# Side-chain recognition at an antibody interface with FlgA

The target was the flagellar basal body P-ring formation chaperone FlgA from Enterobacter.

Target sequence: MTQVDDVVGMTVKRRIRDRQPITKHQLDMPLLVERGQRVMMVAVQNGVEARTVGEAMKKGRKGETIKVKNQSSGKVVTAVVTERGVVQTVNDSTL

Starting antibody Fv, each chain numbered sequentially: VH: EVQLQQSGTVLARPGASVKMSCEASGYTFTNYGIHWVKQRPGQGLEWIGAIYIESGRISYIQKFKGKAKLTAVTSTTSVYMELSSLTNEDSAVYYCTLENLPEGDYYWGQGTLVTVSA VL: EIVLTQSPVTLSVTPGDSVSLSCRASRDIIKNLHWFQQTSHESPRLLIKYASESVSGIPSRFSGSGSGTDFTLSINSVETEDFGMYFCQQVFLSPSTFGGGTKLEIK

Predicted complex (target, then binder):
Amino acid sequence: MTQVDDVVGMTVKRRIRDRQPITKHQLDMPLLVERGQRVMMVAVQNGVEARTVGEAMKKGRKGETIKVKNQSSGKVVTAVVTERGVVQTVNDSTL
Amino acid sequence: EVQLQQSGTVLARPGASVKMSCEASGYTFTNYGIHWVKQRPGQGLEWIGAIYIESGRISYIQKFKGKAKLTAVTSTTSVYMELSSLTNEDSAVYYCTLENLPEGDYYWGQGTLVTVSA
Amino acid sequence: EIVLTQSPVTLSVTPGDSVSLSCRASRDIIKNLHWFQQTSHESPRLLIKYASESVSGIPSRFSGSGSGTDFTLSINSVETEDFGMYFCQQVFLSPSTFGGGTKLEIK
Repeated sequence: MTQVDDVVGMTVKRRIRDRQPITKHQLDMPLLVERGQRVMMVAVQNGVEARTVGEAMKKGRKGETIKVKNQSSGKVVTAVVTERGVVQTVNDSTL
Repeated sequence: EVQLQQSGTVLARPGASVKMSCEASGYTFTNYGIHWVKQRPGQGLEWIGAIYIESGRISYIQKFKGKAKLTAVTSTTSVYMELSSLTNEDSAVYYCTLENLPEGDYYWGQGTLVTVSA
Repeated sequence: EIVLTQSPVTLSVTPGDSVSLSCRASRDIIKNLHWFQQTSHESPRLLIKYASESVSGIPSRFSGSGSGTDFTLSINSVETEDFGMYFCQQVFLSPSTFGGGTKLEIK
């Protein structure tokens, strides 16, 4: 089903399906990012938060990991969808 | 149609506290954070802090830690800022603002004037 | 913290003049810079976002350019309602910071 915790603000889903490592909650999580959508990329290192514009390379629900393209550098990095139109880069990715 | 309606002018004595409000409308309240900005006469704009409604995260610049306190009430789509231990340096207009990420649009309340005098 | 330095501090012009206002960042902020206008006792309003992107409802005489550390707001043919303060804001690093402003005044 889905693999995320219950979260306030979930969008109701009128569908679908199941049953592999994905938990019910992840399938019910709202779609927050569309393919090709402008997103805000957030990186946090040593308590310092930086952000810049990027492009989602696939759709994503809250908690999903997707590839995003940094609009200024053209680099593609892996990021977690955290909020509507916002992703957080994983590990030590820089902006 | 995003609107940020702020509470009215405050006259206060040194040492007192003030609590001002920012009522949001025209968007889904939990989608975006509310930021606060200070402007003293003849001076620029100073970012104070932000409250992110969905996550509950609150941040302040160091200067305002212990000075400002941000809270939110989802049922009335309102954010509050309390300023404590007022001094003459706190006399300013205080704005609440909303940043529409990732689009980058910015919306401003009309401001709350705080005047601190003996 | 990122420091934004605006110049000139004051710019005196006649309506119809074209002007450029500068904002310089203390470090590379890519295009994560917004421009705001504040006229007489009103709240600031957003003019340009992300250095050069237009904002709905803002007259086309306002345009922005630059990236990295050097940014420019251009006003083509200043109108009487344009006099007031102009601020830049960086939105790259938390905490966000503002420039000190440029006052555009009638000559």

All structures and binding effects described here were predicted by computation, and none should be taken as an experimental result.

## The loops facing FlgA Arg38 and Thr52

The first variant had tyrosine in place of heavy Glu103, which had grazed FlgA Arg38, and glutamate in place of light Ile30, which had rested against FlgA Thr52. The calculation favored it, and it became the template. Heavy Tyr103 lay against Arg38, while heavy Pro102 gained a backbone hydrogen bond to that arginine. Light Glu30 hydrogen-bonded to Thr52 and touched FlgA Ser72, although light Phe92 lost contact with FlgA Ala50. An aromatic face suits arginine and a carboxylate suits a hydroxyl, so either replacement could have helped.

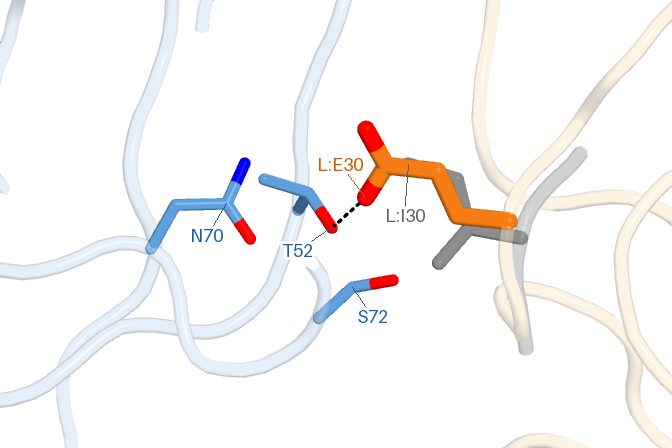
Glutamate in place of light Ile30, with the old side chain in gray, the new one in orange and FlgA Thr52, Asn70 and Ser72 in blue. These views use one predicted model apiece and draw its polar contacts as dashes; a bond that most other predictions lack is treated as absent in the text.

Next came asparagine in place of light Lys31, which had no lasting target contact, and isoleucine in place of light Tyr50, which had covered FlgA Arg38, Met40 and Val53. Predicted affinity fell. Light Asn31 only brushed the target, light Ile50 reached just Val53, and the hydrogen bond from heavy Pro102 disappeared. The smaller isoleucine probably could not span the patch that the ring had covered.

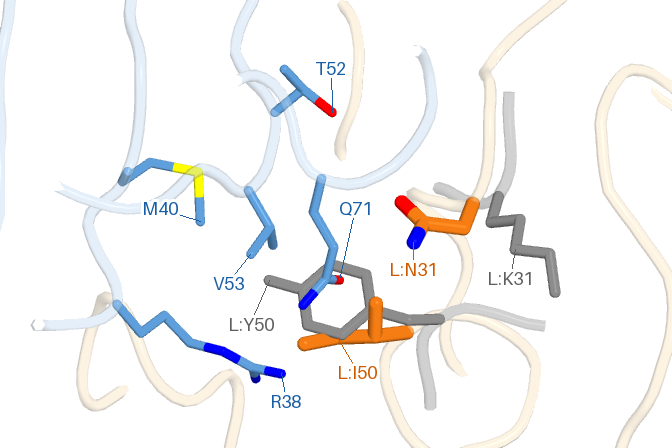
Isoleucine in place of light Tyr50 and asparagine in place of light Lys31, with FlgA Arg38, Met40, Thr52, Val53 and Gln71.

Serine was then introduced in place of both heavy Ile53, which made no persistent contact, and light Asn32, which had touched and hydrogen-bonded to FlgA Thr52. This variant was a better predicted binder and became the template. Heavy Ser53 stayed clear of the target, and light Ser32 skimmed FlgA Arg51 and Thr52. Light Phe92 regained FlgA Ala50, while heavy Glu54 approached the like-charged FlgA Glu83. These contacts did not readily explain the gain, though smaller side chains may have let the loops settle.

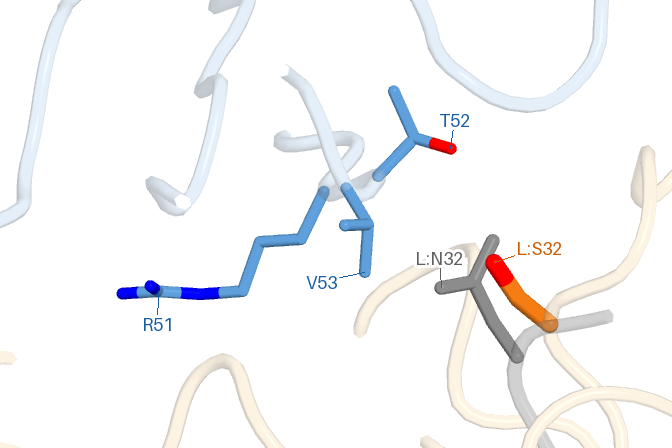
Serine in place of light Asn32, beside FlgA Arg51, Thr52 and Val53.

## Heavy CDR-H2 and the light-chain loops

One variant combined phenylalanine in place of heavy Tyr52, which had leaned on FlgA Arg51, with alanine in place of light Ser32, which had skimmed Arg51 and Thr52. The modelled interface deteriorated sharply. The antibody shifted, neither new residue held a contact, and light Tyr50 and heavy Pro102 lost interactions with FlgA Arg38. Each replacement removed a hydroxyl, suggesting that at least one of these polar groups helped position the antibody.

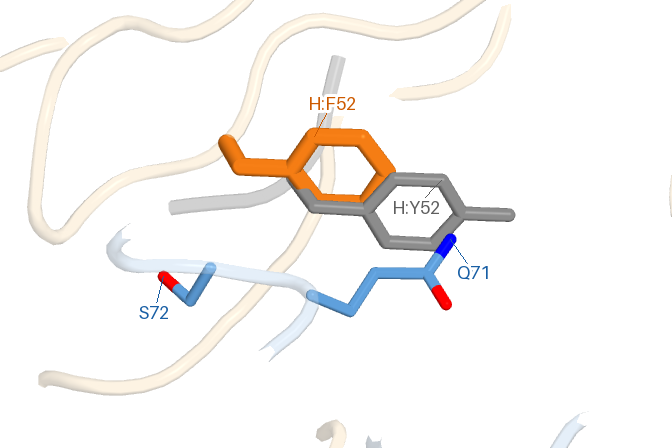
Phenylalanine in place of heavy Tyr52, with the earlier antibody superimposed on the new pose and FlgA Gln71 and Ser72 drawn.

Another had leucine in place of heavy Tyr52, the neighbor of FlgA Arg51, and methionine in place of light Tyr50, which now lay across FlgA Arg38 and Val53. It was strongly disfavored by the calculation, which found no reliable binding arrangement. Both tyrosines had adjoined arginines, and aliphatic side chains may have been poor substitutes for their flat, hydroxyl-bearing rings.

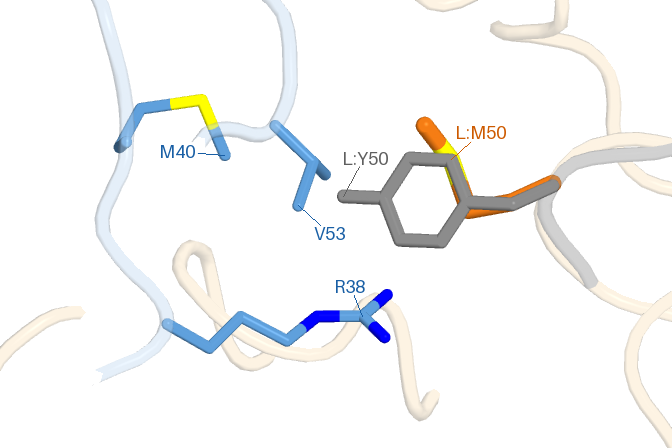
Methionine in place of light Tyr50, superimposed on the template's pose near FlgA Arg38, Met40 and Val53.

## The light-chain edge along FlgA Ala50 and Asn70

Light Glu30 of the template hydrogen-bonded to FlgA Thr52 and Asn70 and touched Ser72. Light Phe92 contacted FlgA Ala50 and Leu95 and formed a backbone hydrogen bond with Arg51. With phenylalanine in place of Glu30 and leucine in place of Phe92, the antibody was predicted to bind worse. Light Phe30 only grazed Ser72, and light Leu92 kept just the backbone bond. A ring unable to replace the carboxylate's hydrogen bonds was a plausible cause.

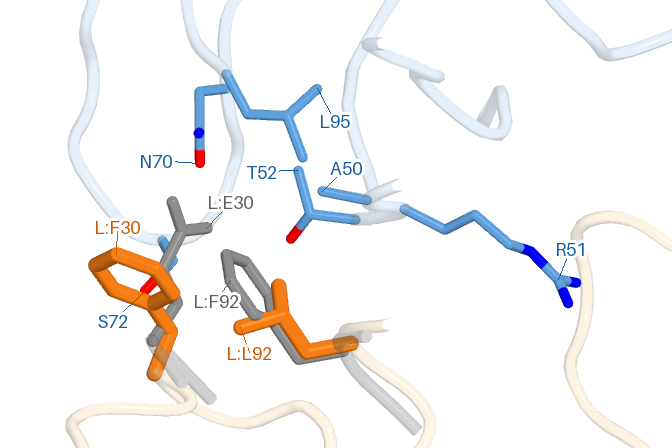
Leucine in place of light Phe92 and phenylalanine in place of light Glu30, among FlgA Ala50, Arg51, Thr52, Asn70, Ser72 and Leu95.

The following variant had aspartate in place of light Glu30, the partner of FlgA Thr52 and Asn70, and glycine in place of light Lys31, which by now brushed FlgA Ser72. Predicted affinity was essentially unchanged, and the template stayed. Light Asp30 preserved the hydrogen bonds, and the backbone of light Gly31 bonded to Ser72. The acidic group apparently mattered more than its reach.

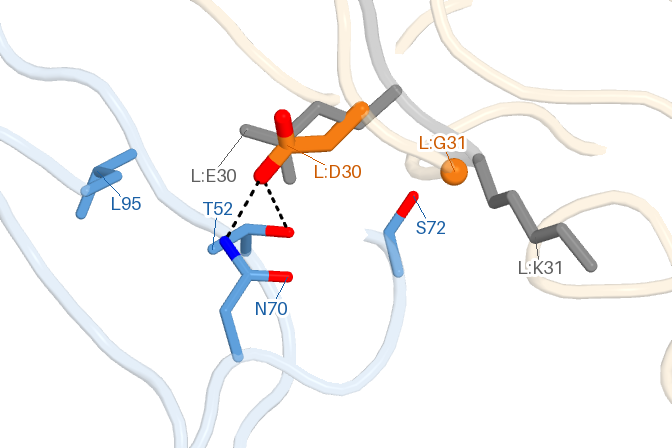
Aspartate in place of light Glu30 and glycine in place of light Lys31, with FlgA Thr52, Asn70 and Ser72.

Aspartate in place of heavy Thr30, which had grazed FlgA Arg84, was paired with leucine in place of light Phe92, the residue against FlgA Ala50 and Leu95. The calculation showed no clear preference, so the template was retained. Heavy Asp30 settled against Arg84, light Leu92 again kept only its backbone bond, and light Glu30 lost its bond to FlgA Asn70. Either the phenyl ring contributed little or the new heavy-chain contact offset its loss.

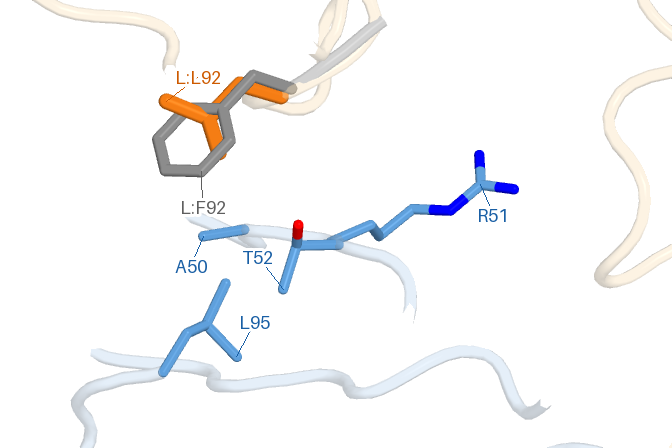
Leucine in place of light Phe92, near FlgA Ala50, Arg51, Thr52 and Leu95.

## The charge pairs at FlgA Arg38 and Glu49

A further variant carried asparagine in place of heavy Ser55, which had no stable contact, and glutamine in place of light Glu53, which had formed a salt bridge with FlgA Arg38. Predicted affinity fell steeply. The antibody adopted another pose, with heavy Asn55 bonded to the backbone of FlgA Ser73 and light Gln53 disengaged. Neutralizing the glutamate probably removed an anchor, though the asparagine may also have encouraged the move.

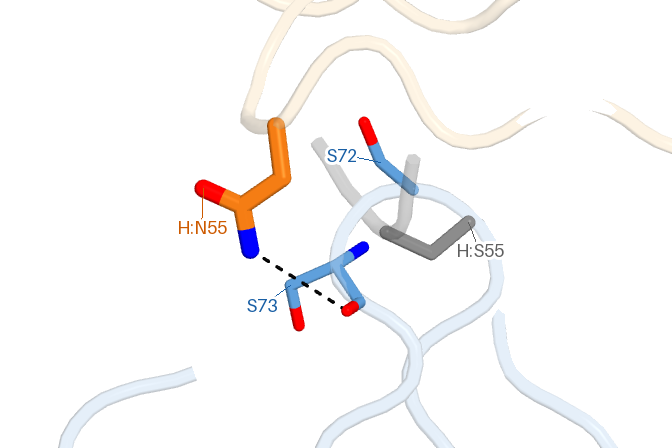
Asparagine in place of heavy Ser55, with the earlier antibody superimposed on the new pose beside FlgA Ser72 and Ser73.

Heavy Arg57 had formed a salt bridge with FlgA Glu49, and light Leu93 had rested on FlgA Ala50. Lysine in place of the arginine and asparagine in place of the leucine gave a far poorer predicted binder, with no dependable pose. Lysine kept the charge but lacked arginine's forked hydrogen-bonding geometry, while asparagine brought a polar group to a nonpolar contact. Either could have been responsible.

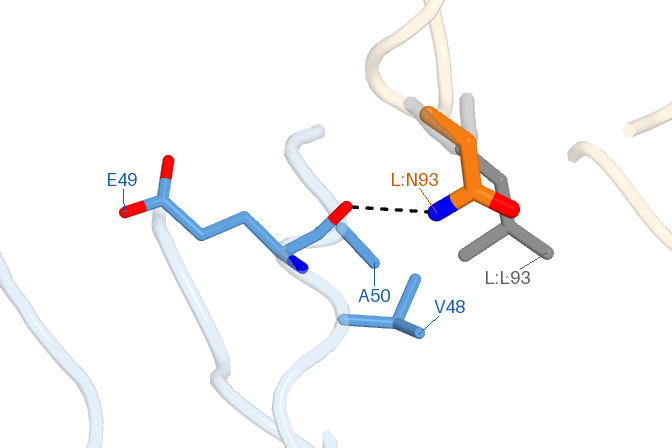
Asparagine in place of light Leu93, beside FlgA Val48, Glu49 and Ala50.

## The loops around FlgA Ser72, Met40 and Arg51

Asparagine in place of light Lys31, which had only brushed FlgA Ser72, was tried again, now with valine in place of light Pro95, which had no regular target contact. The modelled interface improved, and this variant became the template. Light Asn31 hydrogen-bonded to FlgA Gln71 and, through the backbone, to Ser72. Light Ser32 gained a bond to the backbone of FlgA Arg51, and light Glu30 moved from Ser72 closer onto Thr52. Light Val95 made no contact but may have altered its loop. The same asparagine had hardly engaged alongside light Ile50, so its contribution seemed to depend on its surroundings.

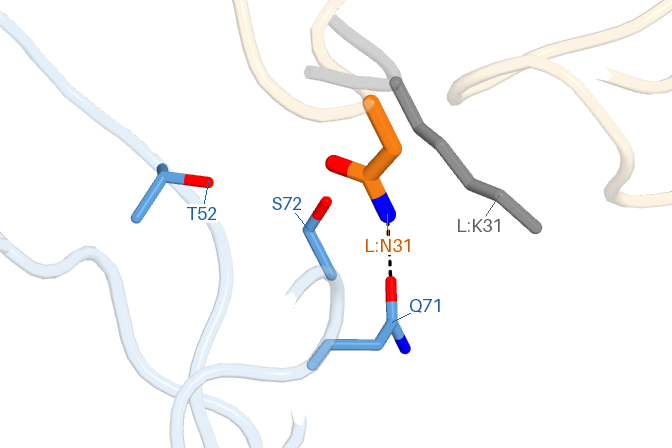
Asparagine in place of light Lys31, with FlgA Thr52, Gln71 and Ser72.

The heavy chain then received arginine in place of Ser55, still without a target partner, and valine in place of Pro102, which had fitted against FlgA Arg38, Val39 and Met40 and made a backbone hydrogen bond to Arg38. This antibody was predicted to bind much worse. In a different pose, heavy Val102 touched only Met40, and heavy Arg55 skimmed FlgA Ser72, Ser73 and Gly74. Proline's rigidity may have held the loop in shape, although both larger residues tried at heavy position 55 also accompanied a changed pose.

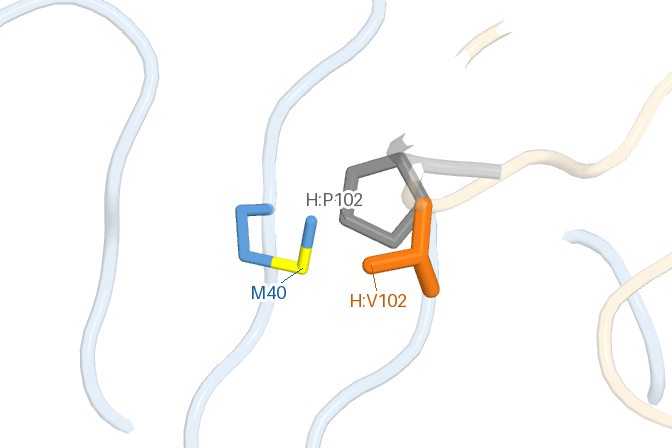
Valine in place of heavy Pro102, with the earlier antibody superimposed on the new pose near FlgA Met40.

Glycine in place of heavy Glu54, which had sat near FlgA Glu83, was combined with leucine in place of light Phe92, still against FlgA Ala50 and Leu95. The calculation strongly disfavored the pair and could not place the antibody with confidence. Removing a like-charge encounter might have been expected to help, so the contacts offered little explanation. Glycine may have loosened the loop.

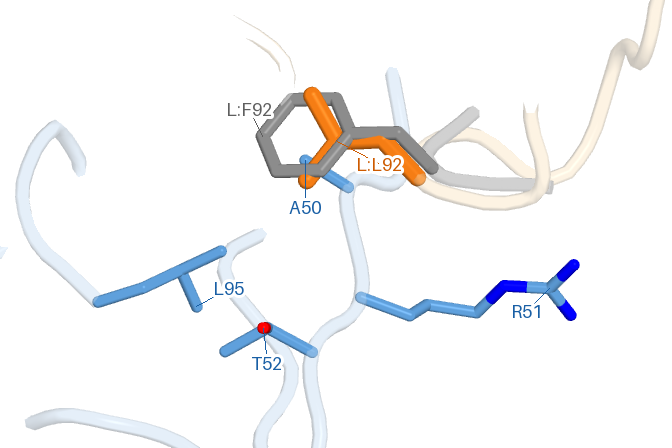
Leucine in place of light Phe92, overlaid on the template's pose with FlgA Ala50, Arg51, Thr52 and Leu95.

In the light chain, tyrosine was put in place of Ser32, which had bonded to the backbone of FlgA Arg51, and aspartate in place of Val91, which had grazed the same residue. The modelled interface deteriorated severely, leaving no credible pose. Tyrosine may have been too bulky for the site, and aspartate may have been costly to bury despite the nearby arginine.

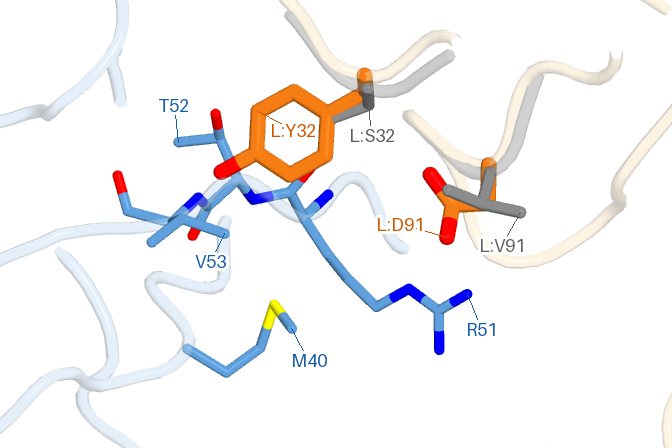
Tyrosine in place of light Ser32 and aspartate in place of light Val91, overlaid on the template's pose with FlgA Met40, Arg51, Thr52 and Val53.

Serine in place of heavy Ile58, which had no sustained target contact, accompanied leucine in place of light Phe92, the neighbor of FlgA Ala50 and Leu95. Predicted affinity dropped greatly, and no trustworthy pose emerged. Since that leucine had once been tolerated, lost internal support from the isoleucine was a possible cause, though neither replacement was tested alone.

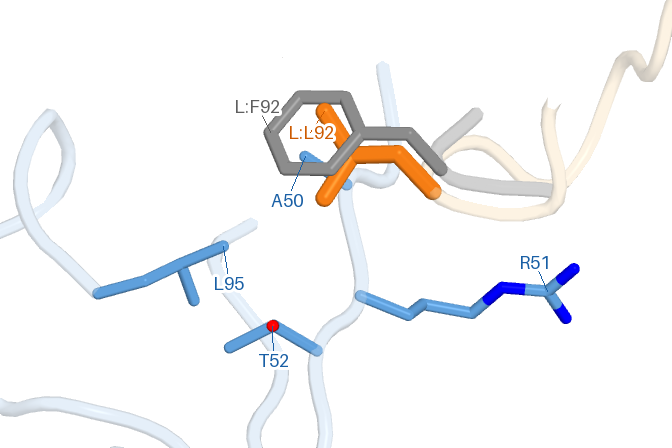
Leucine in place of light Phe92, superimposed on the template's pose beside FlgA Ala50, Arg51, Thr52 and Leu95.

## The interface as a whole

The best design was the last template, with heavy Ser53 and Tyr103 and light Glu30, Asn31, Ser32 and Val95. It was a far better predicted binder than the starting antibody, and its interface was modelled with confidence.

Final sequence: VH: EVQLQQSGTVLARPGASVKMSCEASGYTFTNYGIHWVKQRPGQGLEWIGAIYSESGRISYIQKFKGKAKLTAVTSTTSVYMELSSLTNEDSAVYYCTLENLPYGDYYWGQGTLVTVSA VL: EIVLTQSPVTLSVTPGDSVSLSCRASRDIENSLHWFQQTSHESPRLLIKYASESVSGIPSRFSGSGSGTDFTLSINSVETEDFGMYFCQQVFLSVSTFGGGTKLEIK

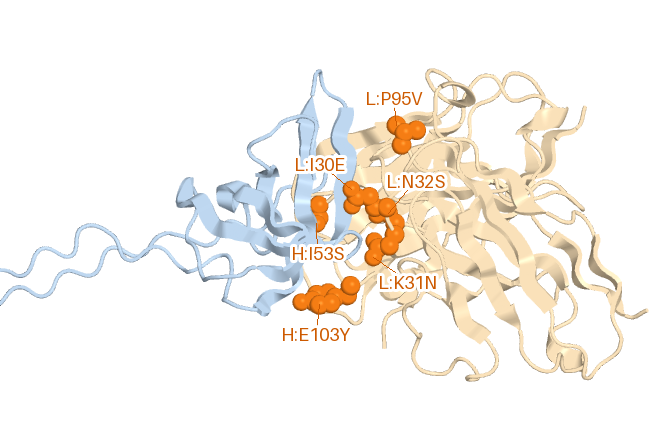
The final complex, with FlgA in pale blue, the antibody in pale orange and side chains that differ from the start as orange spheres.

Because replacements came in pairs, individual preferences remained inferences. Around FlgA Arg38, Met40 and Val53, the predictions favored aromatic rings at light 50 and heavy 103, an acid at light 53, and heavy Pro102 beside the nonpolar heavy Leu101. Along FlgA Glu49 to Arg51, they favored heavy Arg57 and Tyr52, hydrophobic residues at light 92 and 93, and backbone hydrogen bonds from light 92 and 94. At FlgA Thr52 and Asn70 to Ser72, they favored polar side chains: an acid at light 30, asparagine at light 31 and a small serine at light 32.

The predictions weighed against variants that stripped the interface tyrosines, altered the salt-bridge partners or heavy Pro102, or put a ring at light 30 or 32 or a charge at light 91. They also favored leaving heavy Glu54, Ser55 and Ile58 alone, even though none made an evidently helpful contact with FlgA.